The starting design is a 64-residue helical minibinder set against an archaeal 30S ribosomal protein S8, with its first two helices and its N-terminal loop facing the target.

Target sequence: MTMNNPLASVLSKLQNAQRLGSSEITTKSNSKVIRAVLAIMQENGYIASFSETEDRKGNLLTLKLSGMLNKTGVVTPNFTVKAGNFEMFEKRYLPAKDFGVLIVTTSKGMMTHKQAKEQKLGGKIVAYAY

Starting design: GYYDDEPEANELFEEHLRRLRRILRQGADAEVREGARRFARNLLQVKHLRRSIRRELERFLAAQ

Folding the sequences together gives this model.
């Protein structure tokens, strides 16, 4: 199972729910990668919270919307980027200087591009939100 | 991508302010309000944020 297909589905569902004014969504797509992305989104105010609800095969994820998300999506392909080279991707995916997040998987875990720059880490760009 | 034109970026930020005001008026629960606070702190990191927008975000955070 590729990481991007389930994640892309979750982020698309989240964005559609925000557009429709829904207060929450559920998804069967519950993986460590998806939870890591959601944690970063929560920390940055793009969702209010997420939690697991028990079911027969794996826990459903319930995502509570903050009302603040404008857009989110996966970055395909997962470009490998050196710590000093994030600006090109900021300009491509984010709407304004210093606003929004690129979500990056690094050797020290998943984090925002700002955190990666601060730690002098490169990585693979997985998703964006703003 | 990036807006090259400050007015377009500020239109996005004004929409976010409208969403913040709506959250307050609708009596959103604590989790939603905390998410809004996190977002407001992120928006305040924008270097060239219009002064009126910055003031409103600061008032929002001070009132919480």
């Amino acid at each position: 199972m590729t990481m991007n297909n389930p994640l892309a589905s979750v982020l698309s569902k989240l964005q559609n729910a925000q557009r429709l004014g829904s207060s929450e969504i559920t998804t069967k797509s519950n993986s460590k990668v998806i939870r890591a992305v959601l944690a970063i989104m929560q920390e940055n105010g793009y969702i209010a919270s997420f939690s697991e609800t028990e079911d027969r095969k794996g826990n459903l994820l319930t995502l509570k919307l903050s009302g603040m998300l404008n857009k989110t999506g996966v970055v395909t392909p997962n470009f490998t980027v050196k710590a000093g080279n994030f600006e090109m991707f900021e300009k491509r995916y984010l709407p304004a200087k210093d606003f929004g997040v690129l979500i990056v998987t690094t050797s020290k875990g998943m984090m925002t591009h700002k955190q990666a720059k601060e730690q002098k880490l490169g990585g693979k760009i997985v998703a964006y939100a703003y | 991508g990036y807006y090259d034109d400050e007015p377009e970026a500020n239109e996005l930020f004004e929409e976010h302010l409208r969403r913040l005001r709506r959250i307050l008026r609708q009596g959103a629960d604590a989790e939603v309000r905390e998410g809004a606070r996190r977002f407001a702190r992120n928006l305040l990191q924008v270097k060239h944020l219009r002064r009126s927008i910055r003031r409103e975000l600061e008032r929002f955070l001070a009132a919480q």

At the centre, binder F39 lies against target G45, Y46, M68 and F99. Binder L12, F13, L43 and V46 also meet target F99, while H16, R19 and L20 gather around target M68. On one flank, binder D29 and E31 form salt bridges with target K64; on the other, binder Y2 rests on target K91 and K97.

Every structure and effect described here comes from comparing computed models, and none is measured. Each candidate is made from the baseline, the best design up to that point, and judged against it.

## Y2P, D4M and H16W

Binder Y2 lies on two target lysines, D4 has no steady partner, and H16 touches target M68 and F99 while hydrogen-bonding to the M68 backbone. Once these three replacements are made, binding is expected to increase, and the candidate becomes the baseline.

P2 only grazes the target, but M4 packs on target P95 and forms a backbone-to-backbone hydrogen bond with it. W16 keeps the bond to M68 and reaches target Y130. A better-anchored loop and a larger ring may both contribute.

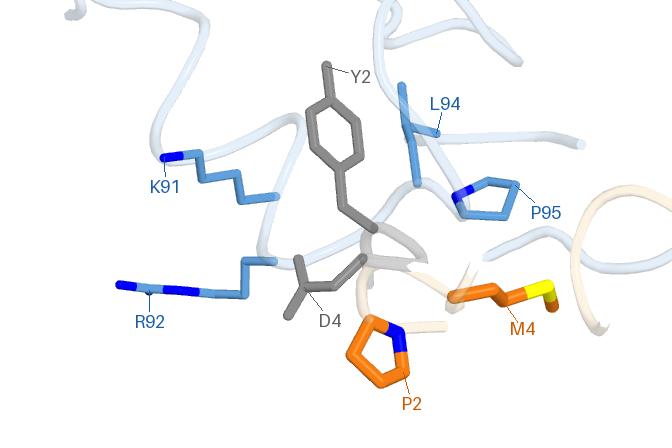
Y2P and D4M beside target K91, R92, L94 and P95, with old side chains in gray, new ones in orange and target residues in blue. Throughout, dashed lines are the polar contacts of just the one model drawn; the text counts only contacts that most of the models share.

## E31Q, N42I and H48Y

Binder E31 hydrogen-bonds to target S49 and pairs with K64, N42 rests on target N44, and H48 has no steady contact. These replacements yield a binder predicted to be about equivalent to the baseline, which stands.

Q31 trades the salt bridge for a hydrogen bond to K64, I42 still meets N44, and Y48 reaches target K97. Either each change matters little or their effects cancel.

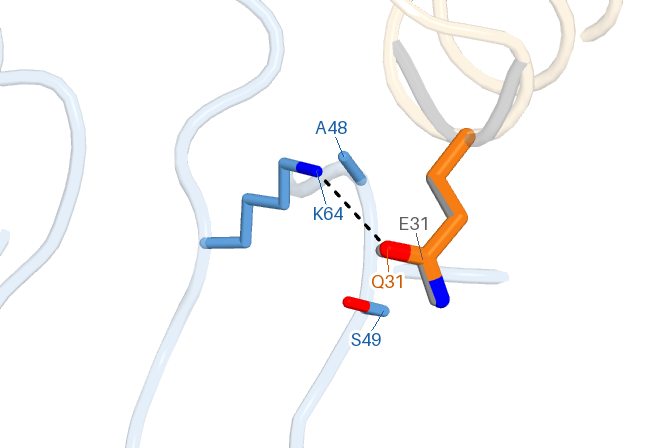
E31Q with target A48, S49 and K64.

## R19H, R38V and N42L

Binder R19 hydrogen-bonds to the backbone of target G67, M68 and L69, while R38 touches target E43 and N42 touches N44. This combination is predicted to weaken the interaction greatly and is set aside.

H19 still touches M68 but makes none of those bonds, V38 lies on target N44 and G45, and L42 stays on N44. Histidine lacks arginine's reach and array of donors, a plausible cause, although R19H is not isolated.

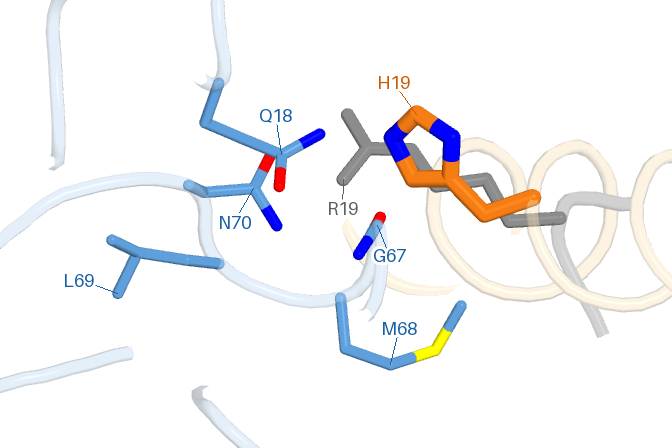
R19H near target G67, M68, L69 and N70.

## Q26E, D29P and F39E

Binder Q26 has no steady partner, D29 pairs with target K64, and F39 covers target G45, Y46 and M68. With these replacements, the binder ends up binding far worse in the model, so the baseline holds.

E26 and P29 make no lasting contact, and E39 hydrogen-bonds to target Y46 and the G100 backbone. Losing the salt bridge and putting a charge in a nonpolar patch could each be costly.

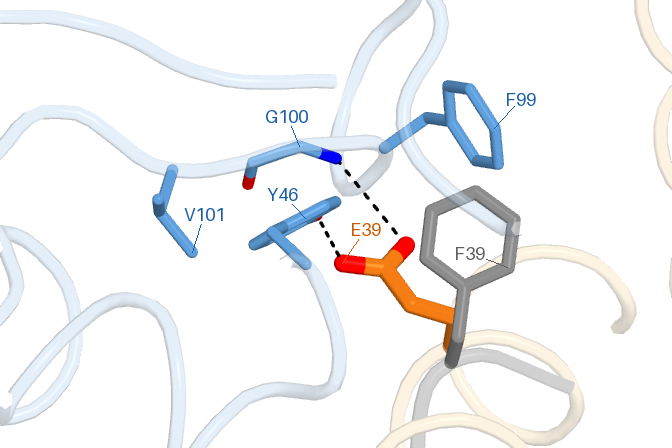
F39E among target Y46, F99, G100 and V101.

## W16F, L20G and F39E

Binder W16 touches target F99 and Y130 and bonds to the M68 backbone; L20 and F39 both lie against M68. Once all three are replaced, binding is expected to fall sharply, and the candidate is dropped.

The model cannot place this binder with confidence, so no new contacts can be described. Phenylalanine lacks tryptophan's donor, and glycine tends to destabilize helices, but neither effect can be separated from that of F39E.

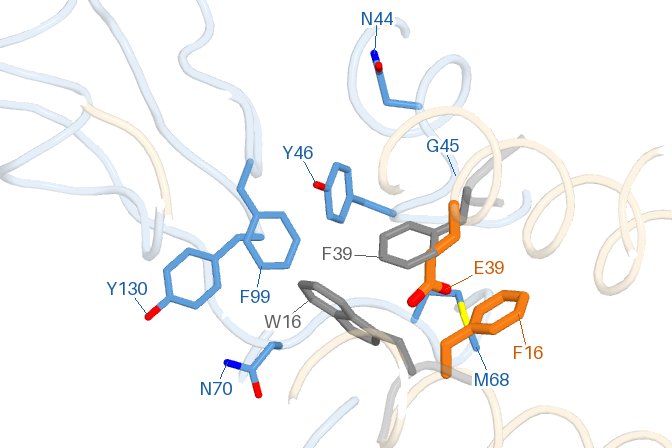
F39E and W16F laid onto the earlier pose, near target Y46, M68, F99 and Y130.

## F39D, N42D and L43I

Binder F39 occupies the central patch, with N42 on target N44 and L43 on target F99. Applied together, the replacements yield a much looser predicted binder and are not kept.

D39 hydrogen-bonds to target Y46, D42 forms a salt bridge with target K114, and I43 remains on F99. The new polar contacts apparently cannot repay the ring's lost packing on G45 and M68.

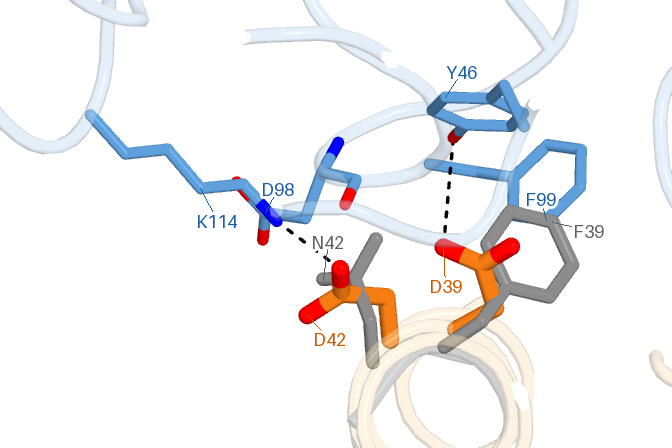
F39D and N42D with target Y46, D98, F99 and K114.

## F39E

Here the only change is to binder F39, which packs against target G45, Y46 and M68. F39E is predicted to weaken the interaction severely, leaving the baseline in place.

The glutamate bonds to target Y46 and the G100 backbone, while binder W16 loses its bond to M68 and its contact with Y130. This replacement alone could account for both earlier losses that include it, probably because a carboxylate is costly to bury and cannot cover the surface as the ring does.

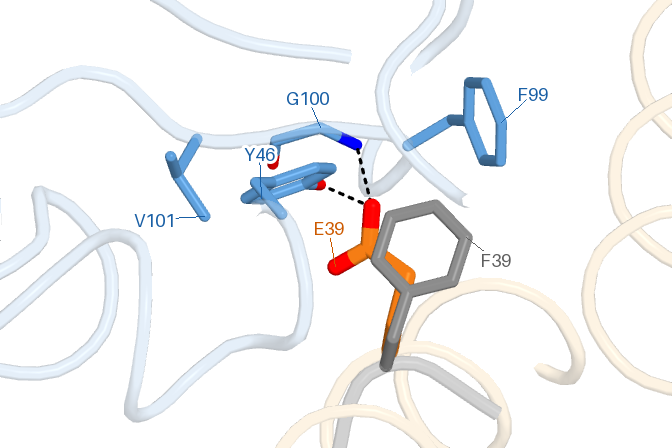
F39E on its own, facing target Y46, F99, G100 and V101.

## G1S, F39Y and N42H

Binder G1 brushes target R92, F39 fills the central patch, and N42 touches target N44. As for this set, the binder ends up with worse predicted binding, and nothing is carried forward.

S1 bonds to the target K91 backbone, Y39 keeps the phenylalanine's partners and adds F99, and H42 bonds to target Y46. These contacts do not explain the loss, though the added hydroxyl may sit poorly among nonpolar neighbours.

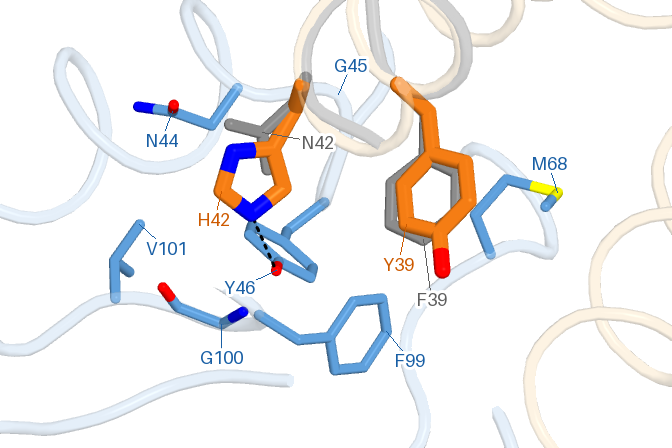
F39Y and N42H near target N44, G45, Y46, M68 and F99.

## I23L, E31Q and G35A

Binder I23 lightly touches target S66 and M68, E31 engages target S49 and K64, and G35 only skims target G45. Once these replacements are in place, binding is expected to increase, and all three enter the baseline.

L23 remains marginal, Q31 hydrogen-bonds to K64, and A35 packs on target G45 and A48. Alanine's methyl group may fill a small gap while steadying the helix, though its share of the gain is not isolated.

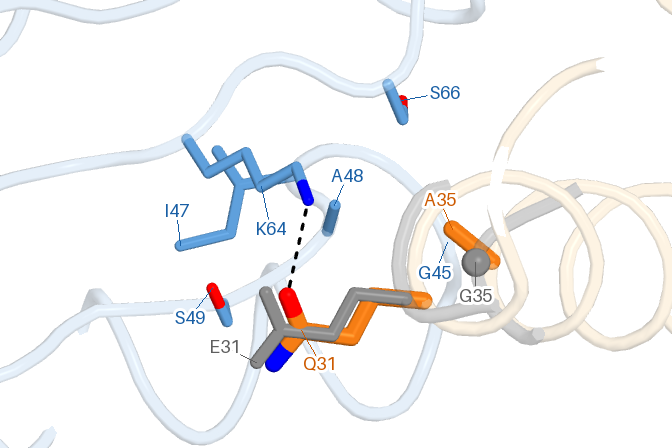
E31Q and G35A with target G45, A48, S49 and K64.

## F39T

In this baseline, binder F39 contacts target Y46, M68 and F99. F39T yields a looser binder in the prediction and is not adopted.

Threonine retains only F99, and the pose shifts, with binder P2 leaving target Y93, L94 and P95. Even without a charge, a short side chain seems unable to span the patch.

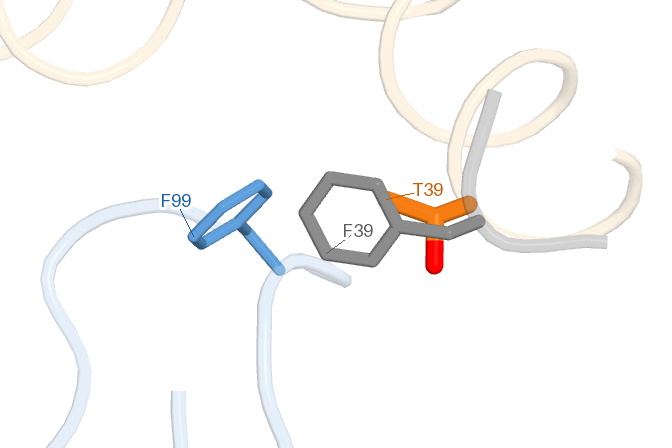
F39T beside target F99.

## A63V

Binder A63, in the third helix, has no steady contact with the target. A63V is predicted to leave the interaction essentially alone, and the baseline is unchanged.

Valine finds no partner either, as suits a position away from the interface.

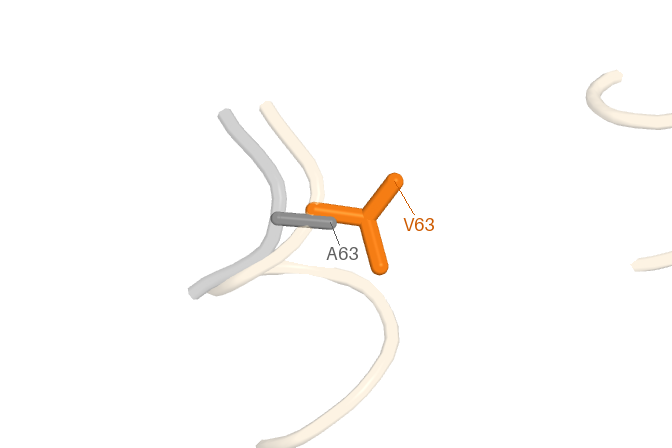
A63V, with no target residue close enough to be drawn.

## P2M, M4I and D29W

Binder P2 lies on target Y93, L94, P95 and Y130, M4 bonds to P95 through its backbone, and D29 pairs with target K64. With these replacements, modelled binding ends up far worse, so they are discarded.

M2 only brushes target P95 and A96, whereas I4 preserves the backbone bond. W29 rests on target A48, and K64 loses both its salt bridge and its bond to binder Q31. Damage on either flank could explain the result.

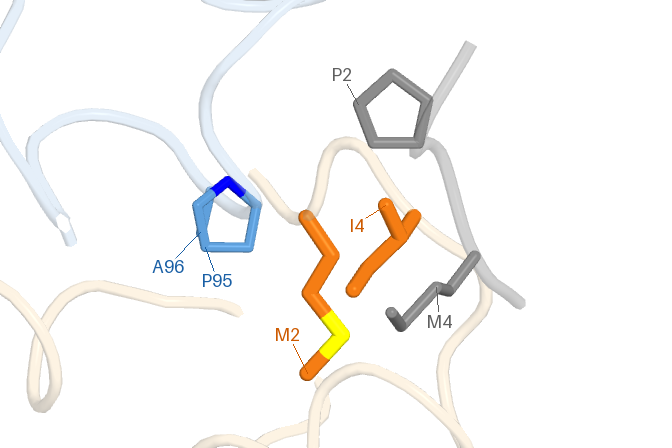
P2M and M4I next to target P95 and A96.

## Y3F

Binder Y3 packs on target K91, A96 and K97 and hydrogen-bonds to the K97 backbone. Once Y3F is introduced, binding is expected to stay about level, and tyrosine is retained.

F3 loses the bond but keeps the packing and adds target P95, suggesting that the hydroxyl is dispensable.

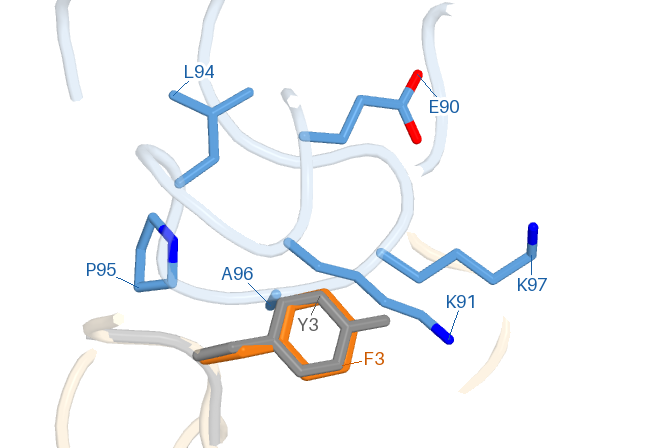
Y3F against target K91, P95, A96 and K97.

## V32A

Binder V32 rests against target S66. V32A yields a binder predicted to be looser than the baseline, so valine stays.

Alanine leaves S66 and makes only faint contact with target A48. The two missing methyl groups probably provide useful packing.

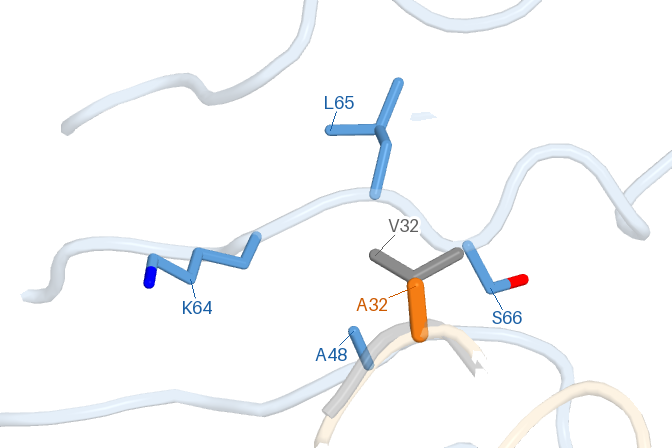
V32A near target A48, K64, L65 and S66.

## W16Y

Binder W16 touches target M68, N70, F99 and Y130 and bonds to the M68 backbone. W16Y is predicted to strengthen the interaction, and it joins the baseline.

Y16 still packs on M68 and F99, but its hydrogen bond now goes to the backbone of target Y130. The gain seems to come from a better-placed polar group on a slimmer ring, since the side chain touches fewer neighbours.

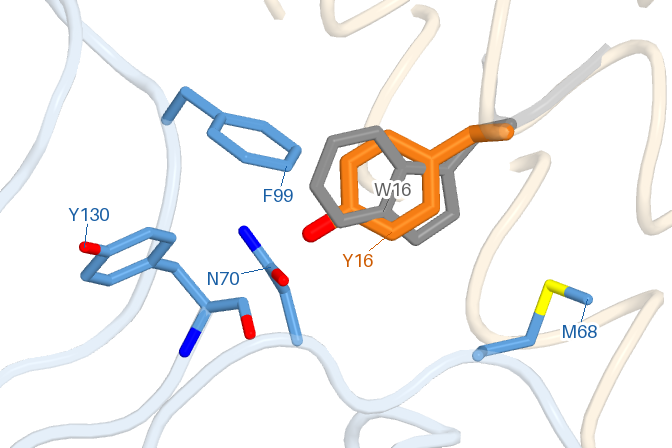
W16Y among target M68, N70, F99 and Y130.

## F39Q, N42E and L43Y

Binder F39 spans target Y46, M68 and F99, N42 bonds to target N44, and L43 lies on F99. As for these replacements, the binder is expected to bind far worse, and the baseline stands.

Q39 bonds to the M68 backbone but gives up Y46 and F99. E42 pairs with target K114, and Y43 bonds to target N70 while staying on F99. Again, added polar contacts appear not to make up for the missing phenylalanine.

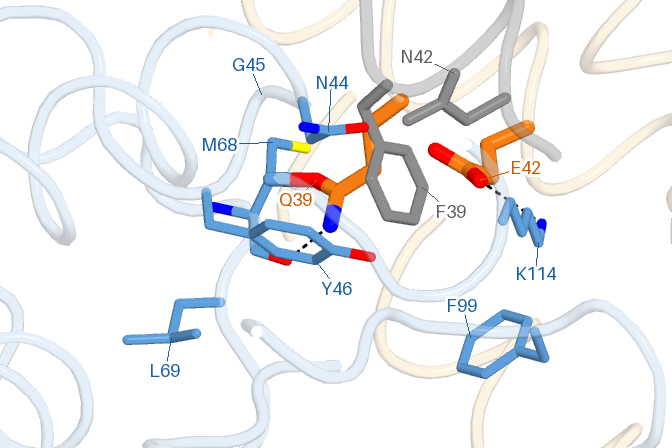
F39Q and N42E with target N44, Y46, M68, F99 and K114.

## N42L

Binder N42 hydrogen-bonds to target N44. Once N42L is made alone, binding is expected to remain about level, and the replacement is not kept.

Leucine exchanges the bond for packing on target N44, Y46 and V101. This tolerance suggests that the earlier loss with R19H, R38V and N42L owes more to the arginines, although that baseline differs.

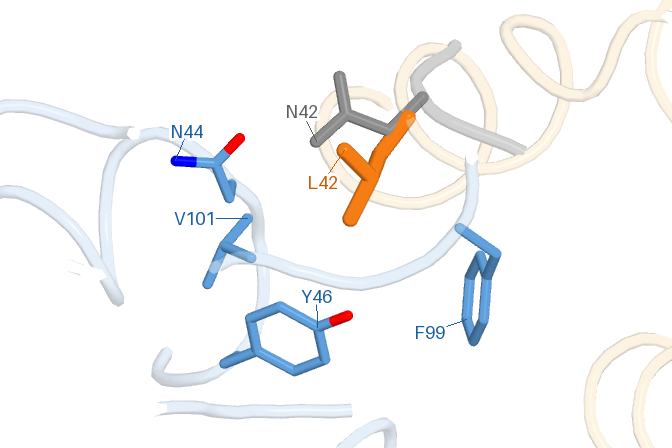
N42L beside target N44, Y46, F99 and V101.

## Q31E

Binder Q31 hydrogen-bonds to target K64. Restoring glutamate yields a binder predicted to match the baseline, so glutamine remains.

The salt bridge returns without evident benefit, perhaps because binder D29 already offers K64 a charge. The earlier gain with E31Q therefore more likely comes from G35A, I23L or both.

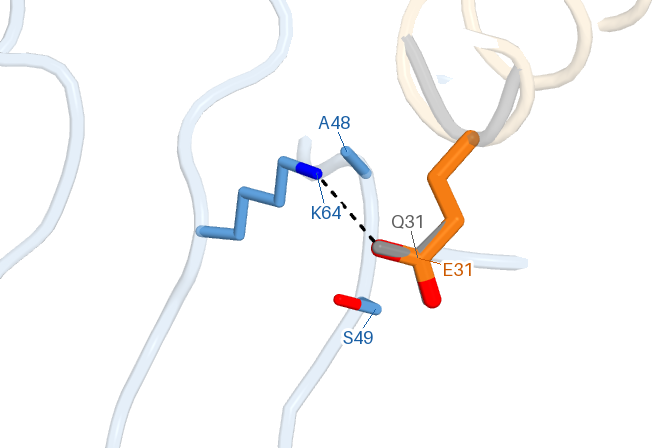
Q31E with target A48, S49 and K64.

## D29A, Q45R and K47F

Binder D29 pairs with target K64, while Q45 and K47 just reach target D98. Together these replacements are predicted to weaken the interaction greatly, and none is adopted.

A29 has no steady contact, R45 forms a salt bridge with D98, and F47 packs on target P95, A96 and F99. Meanwhile binder P2 loses target Y93, L94 and Y130. The lost K64 pairing, or displacement of the N-terminal loop by F47, may outweigh the additions.

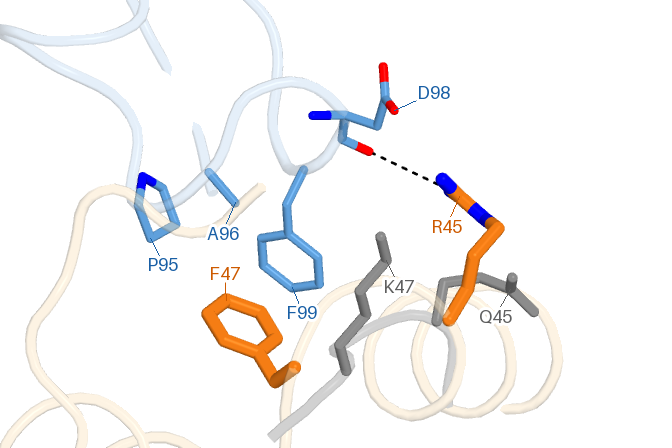
K47F and Q45R near target P95, A96, D98 and F99.

## The resulting design and its target

The best design carries Y2P, D4M, H16Y, I23L, E31Q and G35A. It has a confidently modelled interface and is predicted to bind far better than the starting design.

Final design: GPYMDEPEANELFEEYLRRLRRLLRQGADAQVREAARRFARNLLQVKHLRRSIRRELERFLAAQ

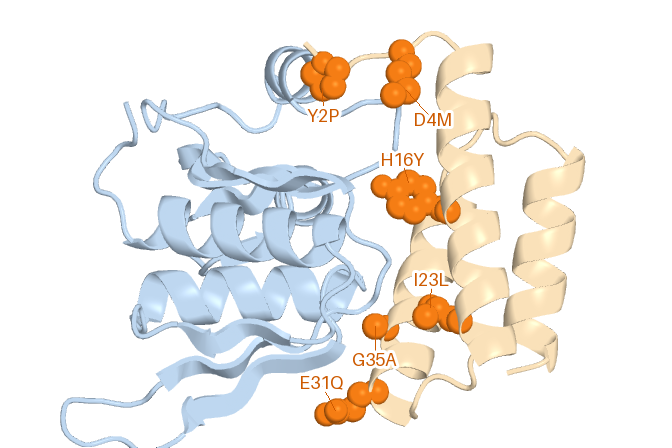
The final complex, with the target in pale blue, the binder in pale orange and side chains that differ from the start as orange spheres.

The predictions favor a nonpolar centre over target Y46, M68 and F99, filled by binder F39 and surrounded by F13, L20, L43 and V46. Every candidate that replaces F39 does worse, with glutamate and threonine each sufficient alone. Beside it, position 16 favors tyrosine, which combines ring packing with a bond to the target Y130 backbone. Valine is preferred to alanine at 32, and the small A35 appears to suit target G45 and A48.

On the flanks, the models favor P2 and M4 along the target loop around P95, R19 reaching the backbone of target G67 and L69, and D29 paired with target K64, although the evidence for each comes from combined replacements. Position 3 accepts tyrosine or phenylalanine, 31 glutamine or glutamate, and 42 asparagine or leucine. Above all, the predictions argue against trading central nonpolar packing for hydrogen bonds or salt bridges, and against peripheral additions that come at the expense of existing anchors.